# Shaping a nanobody against a DZANK-type domain

A phenylalanine on one of the target's strands stands out at this site, with several side chains of the starting nanobody gathered around its ring. The target is a DZANK-type domain-containing protein from a Chloroflexota bacterium. Every structure and every verdict on binding here comes from computation, and none from measurement.

Target sequence: MQTCTICNALSPDTATHCVNCQSDLREYSSTSVALKRFRSNPRVKYVRITVAHNCCPACREREGAYSKDDAPRLPVEGCSSQHGCRCFYQPFLEDLYP

Starting nanobody: EVQLQASGGGLVQPGGSLRLSCAASGITSEIYMESWYRQAPGKQREVVATIIFDGITNYQDSVEGRFTISRDMAKNTVYLQMNSLKPEDTAVYFCNALVFDDELTDYWGQGTQVTVSS

The predicted pose of the binder on its target:
């Protein structure tokens, strides 16, 4: 499921527009907004796609670290998970860890 | 100023349960994600559980099915329910929050000791 940041409604992973407010989910989904914020922040070096323990093969294939400009979109295309893609971006910052 | 206060650690027998709490104060921006880490003596700090702002959760393989991360938005508090505890879960547990402020800042709580021994 995709969360719309404009109206907070959930839409299927395959939707391109929010089922409630028709906003473009490529721009306004929670994962899209998060990625845009990471791309615009100079402290972010790369992002990791983190997958669920029991993720589907498509999600497993996407796991890993990417430059912030090359990270693939979420939800993962072709995800067969019963409740939709559960992958998320994890940013890596300069001096991130103590 | 943002502060995270972790609590709820203690000594417990194998198979027992503990609930850790991480109370946040001073947060004025959206939190992107909150995590629990642990560090055993002589080992690297490792992520145990994560919850992100839209409610998605993720767990280290060794704790999947035994630990549950949850969030009380009204109290700005994150919990780690730890069930079926094992001696290998013995560590200092730390909470972390990554905040969407202008600097994209991560904040750390002080650790709380969890000891699992017979």
């Amino acid at each position: 499921m995709q969360t719309c940041t404009i109206c907070n409604a959930l839409s299927p992973d395959t939707a391109t527009h929010c089922v409630n407010c028709q906003s473009d989910l490529r721009e306004y989904s929670s994962t899209s907004v998060a990625l845009k914020r990471f791309r615009s922040n100079p402290r972010v070096k790369y992002v990791r796609i983190t997958v669920a323990h029991n993720c589907c093969p498509a999600c497993r294939e996407r796991e890993g670290a990417y430059s912030k400009d090359d990270a693939p979109r979420l939800p993962v295309e072709g995800c067969s998970s019963q409740h939709g893609c559960r992958c998320f971006y994890q940013p890596f910052l300069e001096d991130l860890y103590p | 100023e943002v502060q995270l206060q972790a609590s709820g650690g203690g000594l417990v027998q194998p198979g027992g349960s503990l609930r850790l709490s991480c109370a946040a104060s001073g947060i004025t921006s959206e939190i992107y994600m909150e995590s629990w880490y642990r560090q055993a003596p002589g080992k690297q700090r490792e992520v145990v559980a994560t919850i992100i702002f839209d409610g998605i959760t993720n767990y280290q393989d060794s704790v999947e099915g035994r630990f549950t991360i949850s969030r009380d938005m009204a109290k700005n508090t994150v919990y780690l329910q730890m069930n079926s505890l094992k001696p290998e879960d013995t560590a200092v547990y730390f909470c972390n929050a990554l905040v969407f402020d202008d600097e994209l800042t991560d904040y750390w709580g002080q650790g709380t000791q969890v000891t699992v021994s017979s």

Residues are numbered sequentially along each chain, without an antibody numbering scheme. That phenylalanine is the target's Phe88, and it meets the binder's CDR2 loop. CDR1 and CDR3 reach a target helix bearing Ala34, Arg37 and Phe38.

Each step makes one or more changes to the binder and is compared with the reference, the best design up to that point.

## Step 1: p.Glu30His/p.Asp54Glu

The binder's Glu30 (CDR1) forms a salt bridge with target Arg37, and its Asp54 (CDR2) hydrogen-bonds to target Ser30. Is p.Glu30His/p.Asp54Glu an improvement or a regression?

Neither; predicted binding is on par, and the reference stays. His30 has no steady contact, while the longer Glu54 hydrogen-bonds to both Ser30 and Thr3 of the target. The salt bridge may be dispensable, or the new bond may offset its loss.

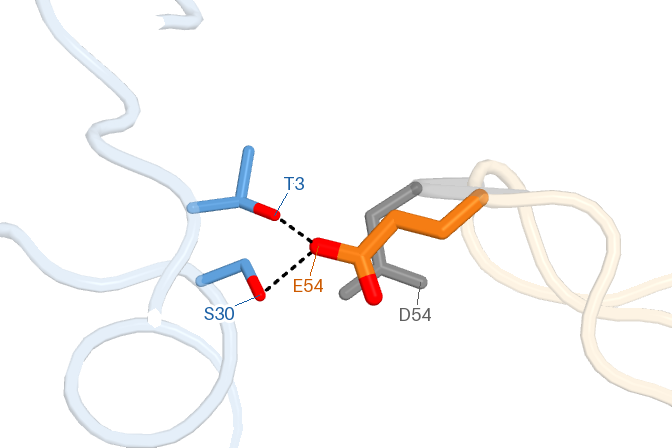
The p.Asp54Glu change near target Thr3 and Ser30, with the old side chain gray, the new one orange and target residues blue. In every panel, a dashed line is a polar contact in that particular model; the discussion ignores those that don't recur across predictions.

## Step 2: p.Asn58Arg

Asn58 in CDR2 hydrogen-bonds to the backbone of target Val51 and rests against Phe88. What does p.Asn58Arg do to complex formation?

Complex formation is predicted to be disfavoured, so Asn58 stays. Arginine keeps both contacts and adds packing on target Thr50, which leaves the drop unexplained. Its length or charge may suit this spot poorly.

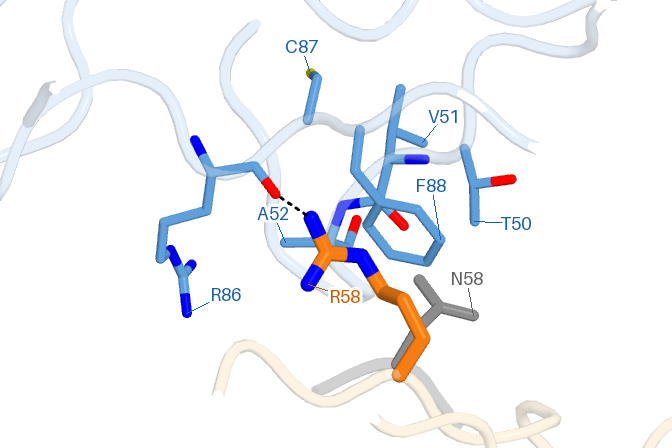
The p.Asn58Arg change with target Thr50, Val51 and Phe88.

## Step 3: p.Phe100His/p.Thr105Val

In CDR3, Phe100 lies against Ala34, Arg37 and Phe38 of the target helix, while Thr105 only grazes target Arg43. Is p.Phe100His/p.Thr105Val a good idea for binding?

A bad idea, by prediction; binding drops and the pair is discarded. His100 packs on and hydrogen-bonds to Arg37 but loses Ala34 and Phe38. Val105 remains marginal. Lost nonpolar packing is a plausible cause, though the two changes are not separated.

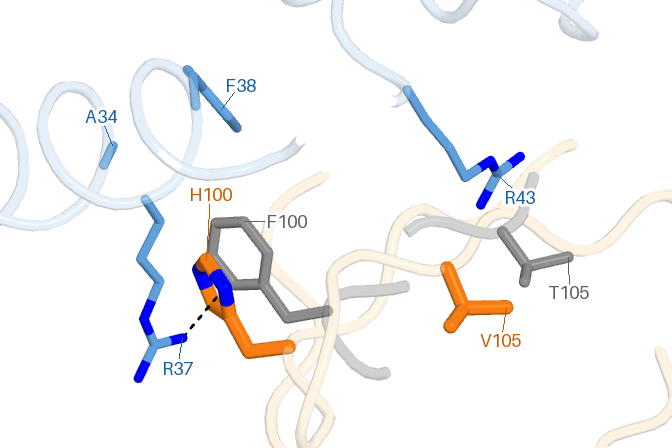
The p.Phe100His/p.Thr105Val changes with target Ala34, Arg37, Phe38 and Arg43.

## Step 4: p.Phe100Tyr/p.Asp106Phe

Phe100 covers the target helix, and Asp106, also in CDR3, just brushes target Leu96. If the binder carries p.Phe100Tyr/p.Asp106Phe, does binding get stronger?

No, modelled binding stays about the same, and the reference stands. Tyr100 loses Ala34 but keeps Arg37 and Phe38, adding a backbone hydrogen bond to Arg37. Phe106 hardly reaches target Pro91 and Leu93. A six-membered aromatic ring at 100 probably preserves the packing that matters.

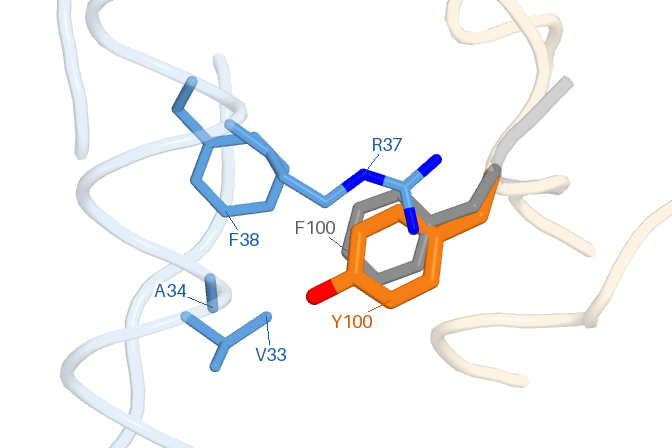
The p.Phe100Tyr change with target Ala34, Arg37 and Phe38.

## Step 5: p.Glu103Tyr

Glu103 in CDR3 makes a backbone hydrogen bond with Arg43, in a target loop. After p.Glu103Tyr, how well does the nanobody bind?

Better than before, the prediction says, and this becomes the reference. Tyr103 makes the same bond, so its own contacts do not explain the gain. Elsewhere, binder Asp102 gains a backbone hydrogen bond with target Asn41, and Asp54 packs on target Thr3 and Ser30. Tyrosine may help CDR3 settle against the loop.

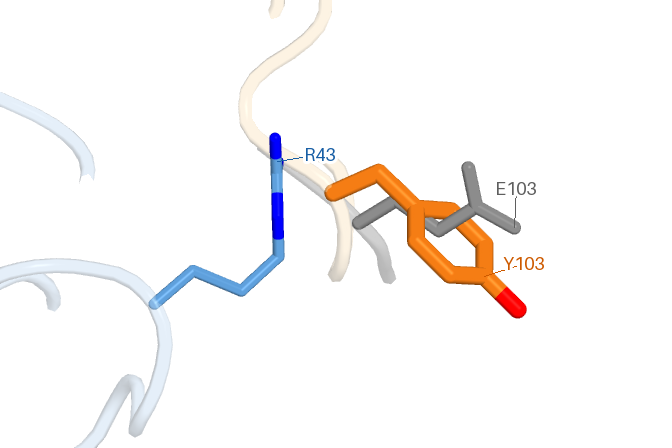
The p.Glu103Tyr change beside target Arg43.

## Step 6: p.Met33Ser/p.Tyr103Glu

Met33 in CDR1 leans on target Gln90, and Tyr103 holds the backbone bond with Arg43. Does p.Met33Ser/p.Tyr103Glu leave the nanobody binding any differently?

Yes, it is expected to bind more weakly, and neither change is kept. Ser33 has no lasting contact, Glu103 only skims target Asn41 and Arg43, and the Asp102 bond disappears. Undoing step 5 could account for the loss, so the cost of serine is unknown.

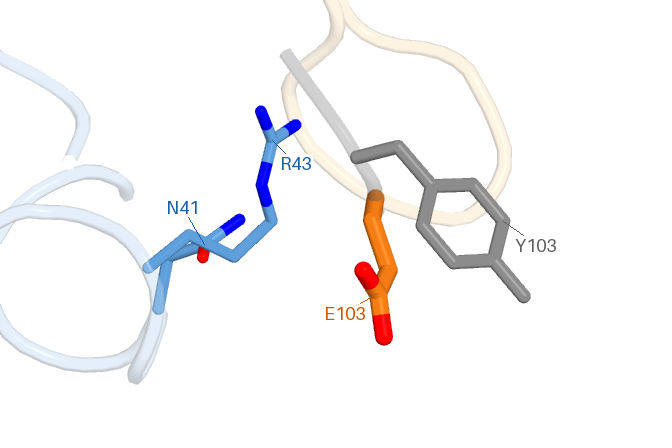
The p.Tyr103Glu change with target Asn41 and Arg43.

## Step 7: p.Ser29His

Ser29 in CDR1 has no steady contact with the target. Does p.Ser29His improve on the reference or fall behind it?

Neither; it is computed to perform on par and is not adopted. Histidine finds no partner either, probably because this position lies outside the interface.

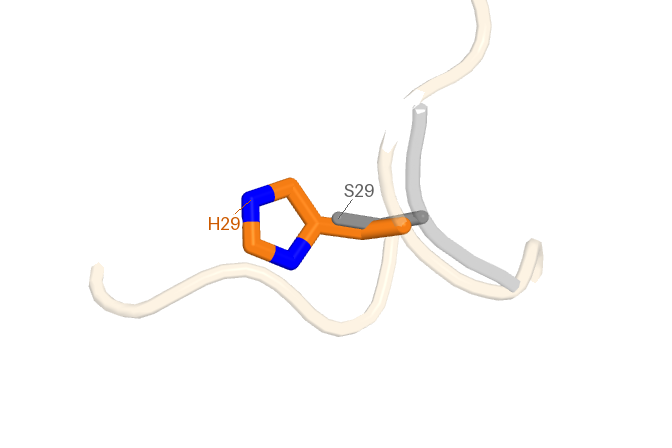
The p.Ser29His change, with no target residue near enough to draw.

## Step 8: p.Ile56Leu

Ile56 in CDR2 sits against target Arg86. How does p.Ile56Leu affect complex formation?

It is predicted to leave complex formation unaffected, so the reference holds. Leu56 touches both Arg86 and Phe88. The two side chains share size and nonpolar character, and seem interchangeable here.

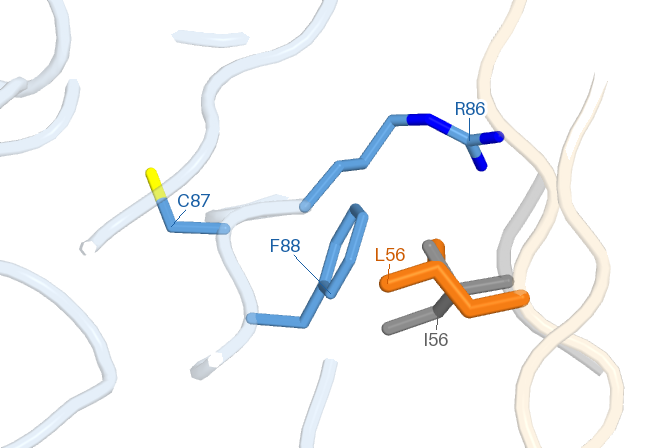
The p.Ile56Leu change with target Arg86 and Phe88.

## Step 9: p.Asp106Ala

In the current reference, Asp106 of CDR3 makes no consistent target contact. Good idea or bad idea, p.Asp106Ala?

A good idea; predicted affinity rises, and the variant becomes the reference. Ala106 packs on target Asp95 and Leu96. Binder Met33 now reaches Leu96 too, and the framework joins in: Tyr37 hydrogen-bonds to the Leu96 backbone, and Arg45 packs on target Pro98. A small, uncharged side chain probably lets the target's C-terminal end approach, whereas aspartate may repel Asp95.

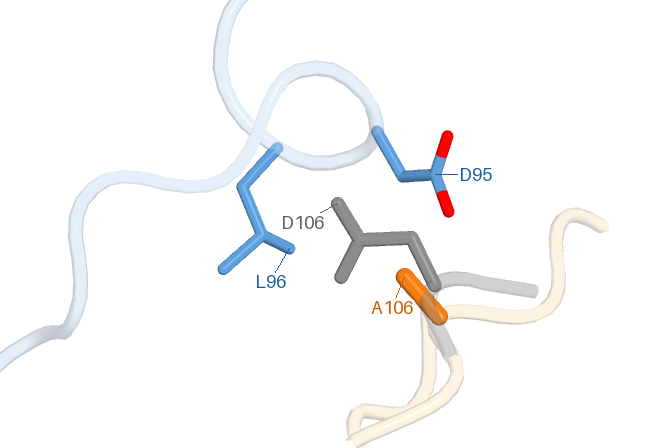
The p.Asp106Ala change with target Asp95 and Leu96.

## Step 10: p.Met33Arg

The binder's Met33 now touches both Gln90 and Leu96 of the target. Would p.Met33Arg strengthen binding?

No, computed binding is about the same, and methionine stays. Arg33 keeps Leu96 but loses Gln90. Its long aliphatic stem may stand in adequately for methionine.

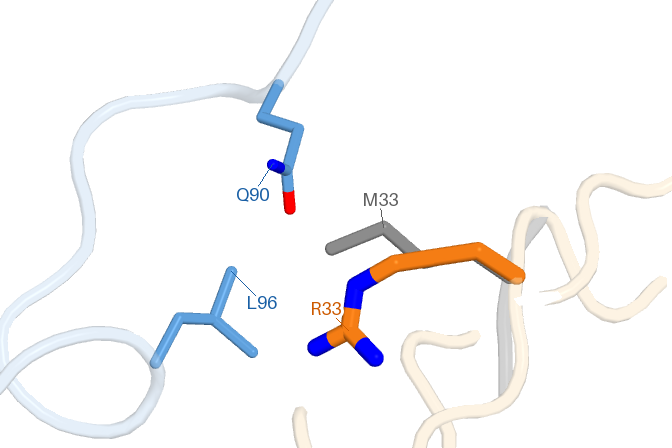
The p.Met33Arg change with target Gln90 and Leu96.

## Step 11: p.Phe100Asp/p.Asp102Ala

Phe100 packs on target Ala34, Arg37 and Phe38, with a backbone hydrogen bond to Arg37. Its CDR3 neighbour Asp102 has a backbone bond with target Asn41. How well does the nanobody bind after p.Phe100Asp/p.Asp102Ala?

Less well, according to the model, so the reference is unchanged. Asp100 trades its packing for a salt bridge with Arg37, while Ala102 keeps the backbone bond. The binder also loses contacts with target Leu96 and Pro98. The missing ring is the likelier cause, although this pair cannot prove it.

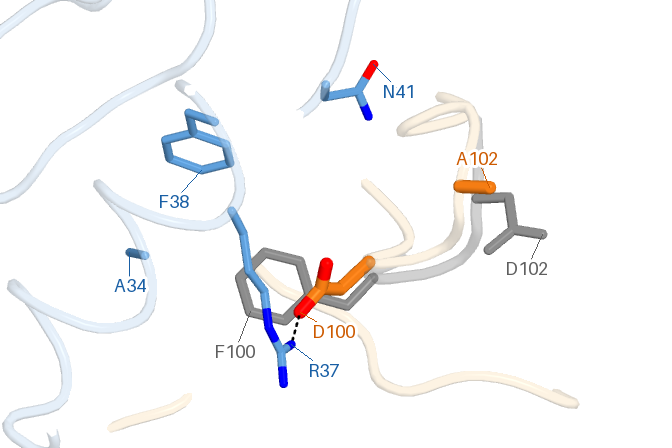
The p.Phe100Asp/p.Asp102Ala changes with target Ala34, Arg37, Phe38 and Asn41.

## Step 12: p.Leu98Tyr

Leu98 in CDR3 nestles against target Pro91 and Leu96. Does p.Leu98Tyr make any difference to binding?

Yes, predicted binding is far weaker, and leucine is retained. Tyr98 keeps Pro91 but loses Leu96, as do the binder's Met33 and Tyr37. The larger, rigid ring probably crowds this nonpolar space and displaces the target's C-terminal end.

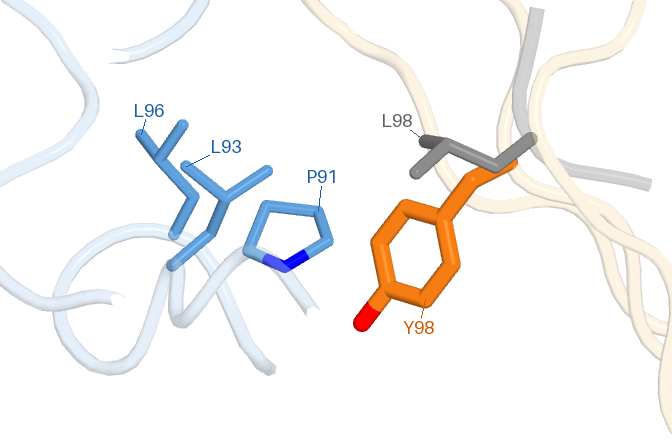
The p.Leu98Tyr change with target Pro91, Leu93 and Leu96.

## Step 13: p.Asn58Met

The binder's Asn58 still bonds to the backbone of target Val51 and touches Phe88. Is p.Asn58Met an improvement or a regression?

A predicted regression, so it is set aside. Met58 packs on target Thr50 and Phe88 but loses the hydrogen bond. Arginine keeps that bond in step 2 and also falls behind, which suggests that asparagine's compact shape matters as well as its bonding.

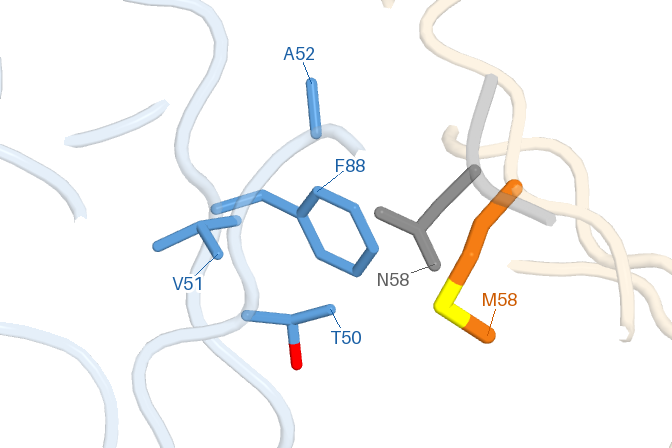
The p.Asn58Met change with target Thr50, Val51 and Phe88.

## Step 14: p.Tyr103Trp

Tyr103 in CDR3 meets target Arg43 through a backbone hydrogen bond. What follows for complex formation from p.Tyr103Trp?

Complex formation is predicted to be essentially unaffected, and tyrosine stays. Trp103 keeps the bond and adds packing on Arg43, while binder Arg45 loses target Pro98. Either aromatic ring appears to serve.

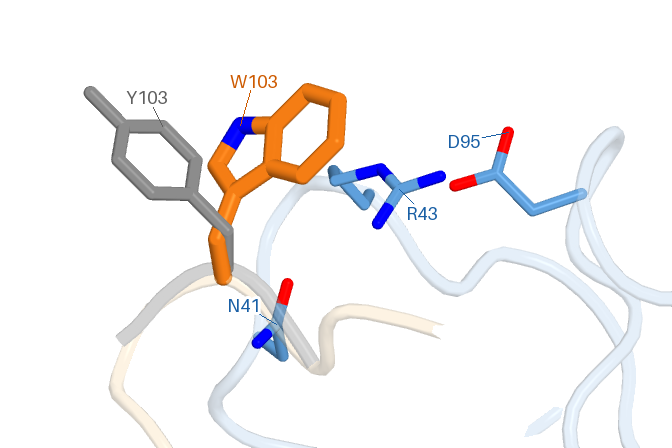
The p.Tyr103Trp change with target Asn41, Arg43 and Asp95.

## Step 15: p.Phe100Glu/p.Ala106Trp

In CDR3, Phe100 spans target Ala34, Arg37 and Phe38, and Ala106 touches target Asp95 and Leu96. Is p.Phe100Glu/p.Ala106Trp a good or a bad idea?

A bad one; modelled binding drops sharply, and both changes are rejected. Glu100 keeps only Arg37, with a salt bridge. Trp106 loses both partners and merely grazes target Gln90, while binder Met33 and Tyr37 let go of Leu96. Two patches are disturbed at once, and both may contribute.

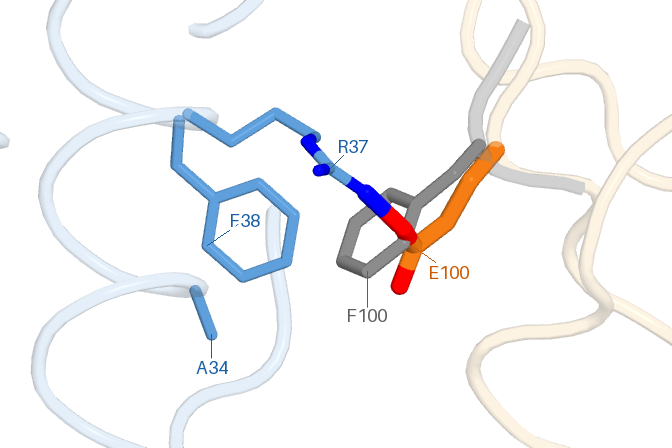
The p.Phe100Glu change with target Ala34, Arg37 and Phe38.

## Step 16: p.Phe100Ser

The binder's Phe100 again starts out against target Ala34, Arg37 and Phe38. With p.Phe100Ser alone, does binding get stronger?

No, it is predicted to weaken, so phenylalanine remains. Ser100 touches and hydrogen-bonds to Arg37 but reaches neither Ala34 nor Phe38. This isolates position 100, and suggests that a polar link to Arg37 cannot replace the ring's packing.

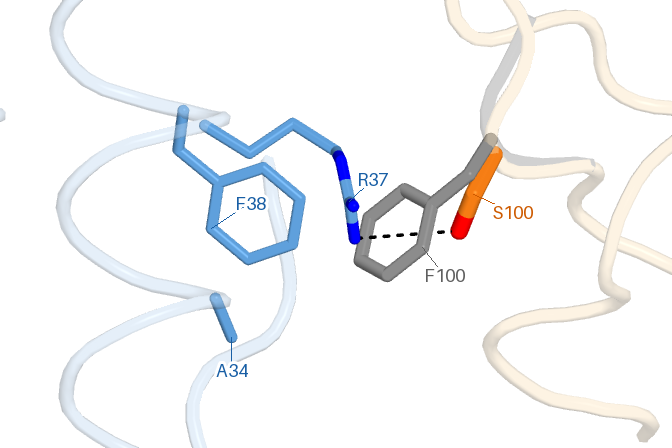
The p.Phe100Ser change with target Ala34, Arg37 and Phe38.

## Step 17: p.Phe53Ser

Phe53 in CDR2 rests on target Thr5 and Ser30. After p.Phe53Ser, how well does the nanobody bind?

About as well as before, by prediction, and the reference stays. Ser53 makes no steady contact. This ring seems to contribute little, perhaps because its partners are small and polar.

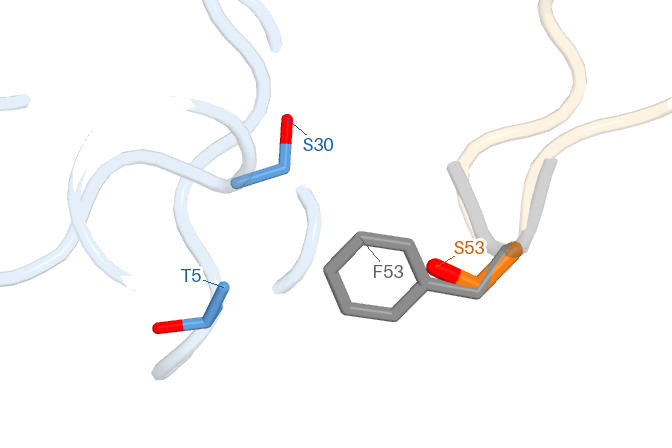
The p.Phe53Ser change with target Thr5 and Ser30.

## Step 18: p.Phe53Asp/p.Ile56Asn

In CDR2, Phe53 touches target Thr5 and Ser30, and Ile56 now touches target Arg86 and Phe88. Does p.Phe53Asp/p.Ile56Asn alter binding?

Yes, the nanobody is expected to bind more strongly, and both changes carry forward. Asp53 scarcely meets Ser30, Asn56 keeps Arg86 and Phe88, and binder Asn58 gains packing on target Thr50. A few contacts elsewhere are lost, so the contacts offer no clear explanation. Polar side chains may suit this partly polar surface, but neither change can take the credit alone.

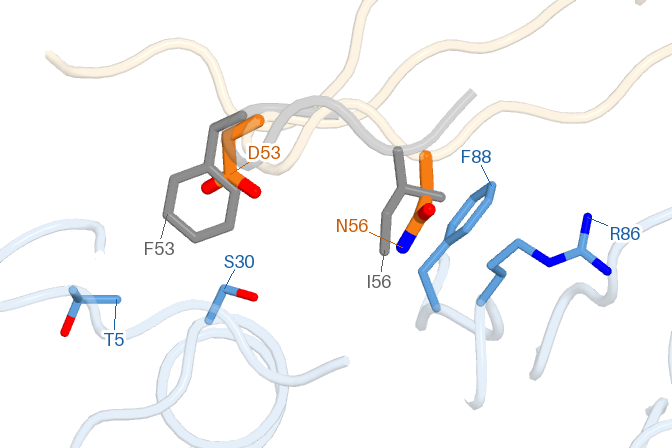
The p.Phe53Asp/p.Ile56Asn changes with target Thr5, Ser30, Arg86 and Phe88.

## The resulting design

The best design overall is that of step 18, carrying p.Phe53Asp/p.Ile56Asn/p.Glu103Tyr/p.Asp106Ala. It is predicted to bind far better than the starting nanobody, with a confidently modelled interface.

Final nanobody: EVQLQASGGGLVQPGGSLRLSCAASGITSEIYMESWYRQAPGKQREVVATIIDDGNTNYQDSVEGRFTISRDMAKNTVYLQMNSLKPEDTAVYFCNALVFDDYLTAYWGQGTQVTVSS

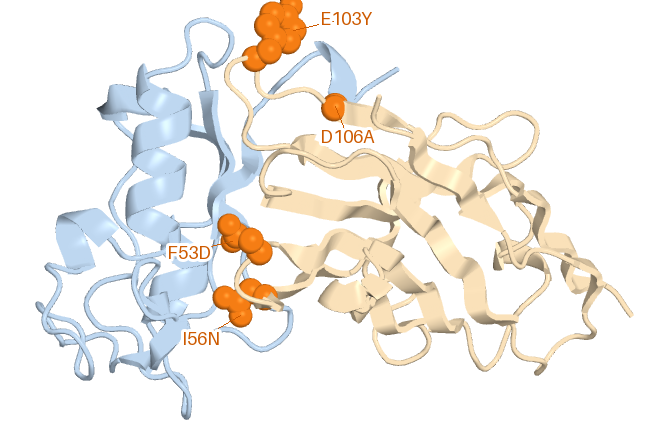
The whole final complex, with the target pale blue, the binder pale orange and side chains that differ from the start as orange spheres.

## What this target wants from a binder

On the target helix, the predictions favor phenylalanine at binder position 100, or perhaps tyrosine, covering Arg37 and Phe38. Every variant with histidine, serine or an acid there loses Phe38 and fares worse, even with a salt bridge to Arg37. Beside target Arg43, they favor tyrosine or tryptophan over glutamate at 103.

Near the target's C-terminal end, they favor modest nonpolar side chains: leucine at 98 and alanine at 106. These appear to leave room for the binder's framework Tyr37, Arg45 and Trp108 to engage target Asp95, Leu96 and Pro98. Avoid tyrosine at 98, and be wary of charge or bulk at 106.

Around target Phe88, they favor asparagine at 58, bonded to the Val51 backbone, over longer arginine or methionine. Asp53 and Asn56 are favored as a pair, while binder positions 29 and 53 tolerate other side chains, and 33 accepts arginine. The binder's Tyr32, Thr50, Ile52 and Leu104 also line the modelled interface, but no step tests their preferences.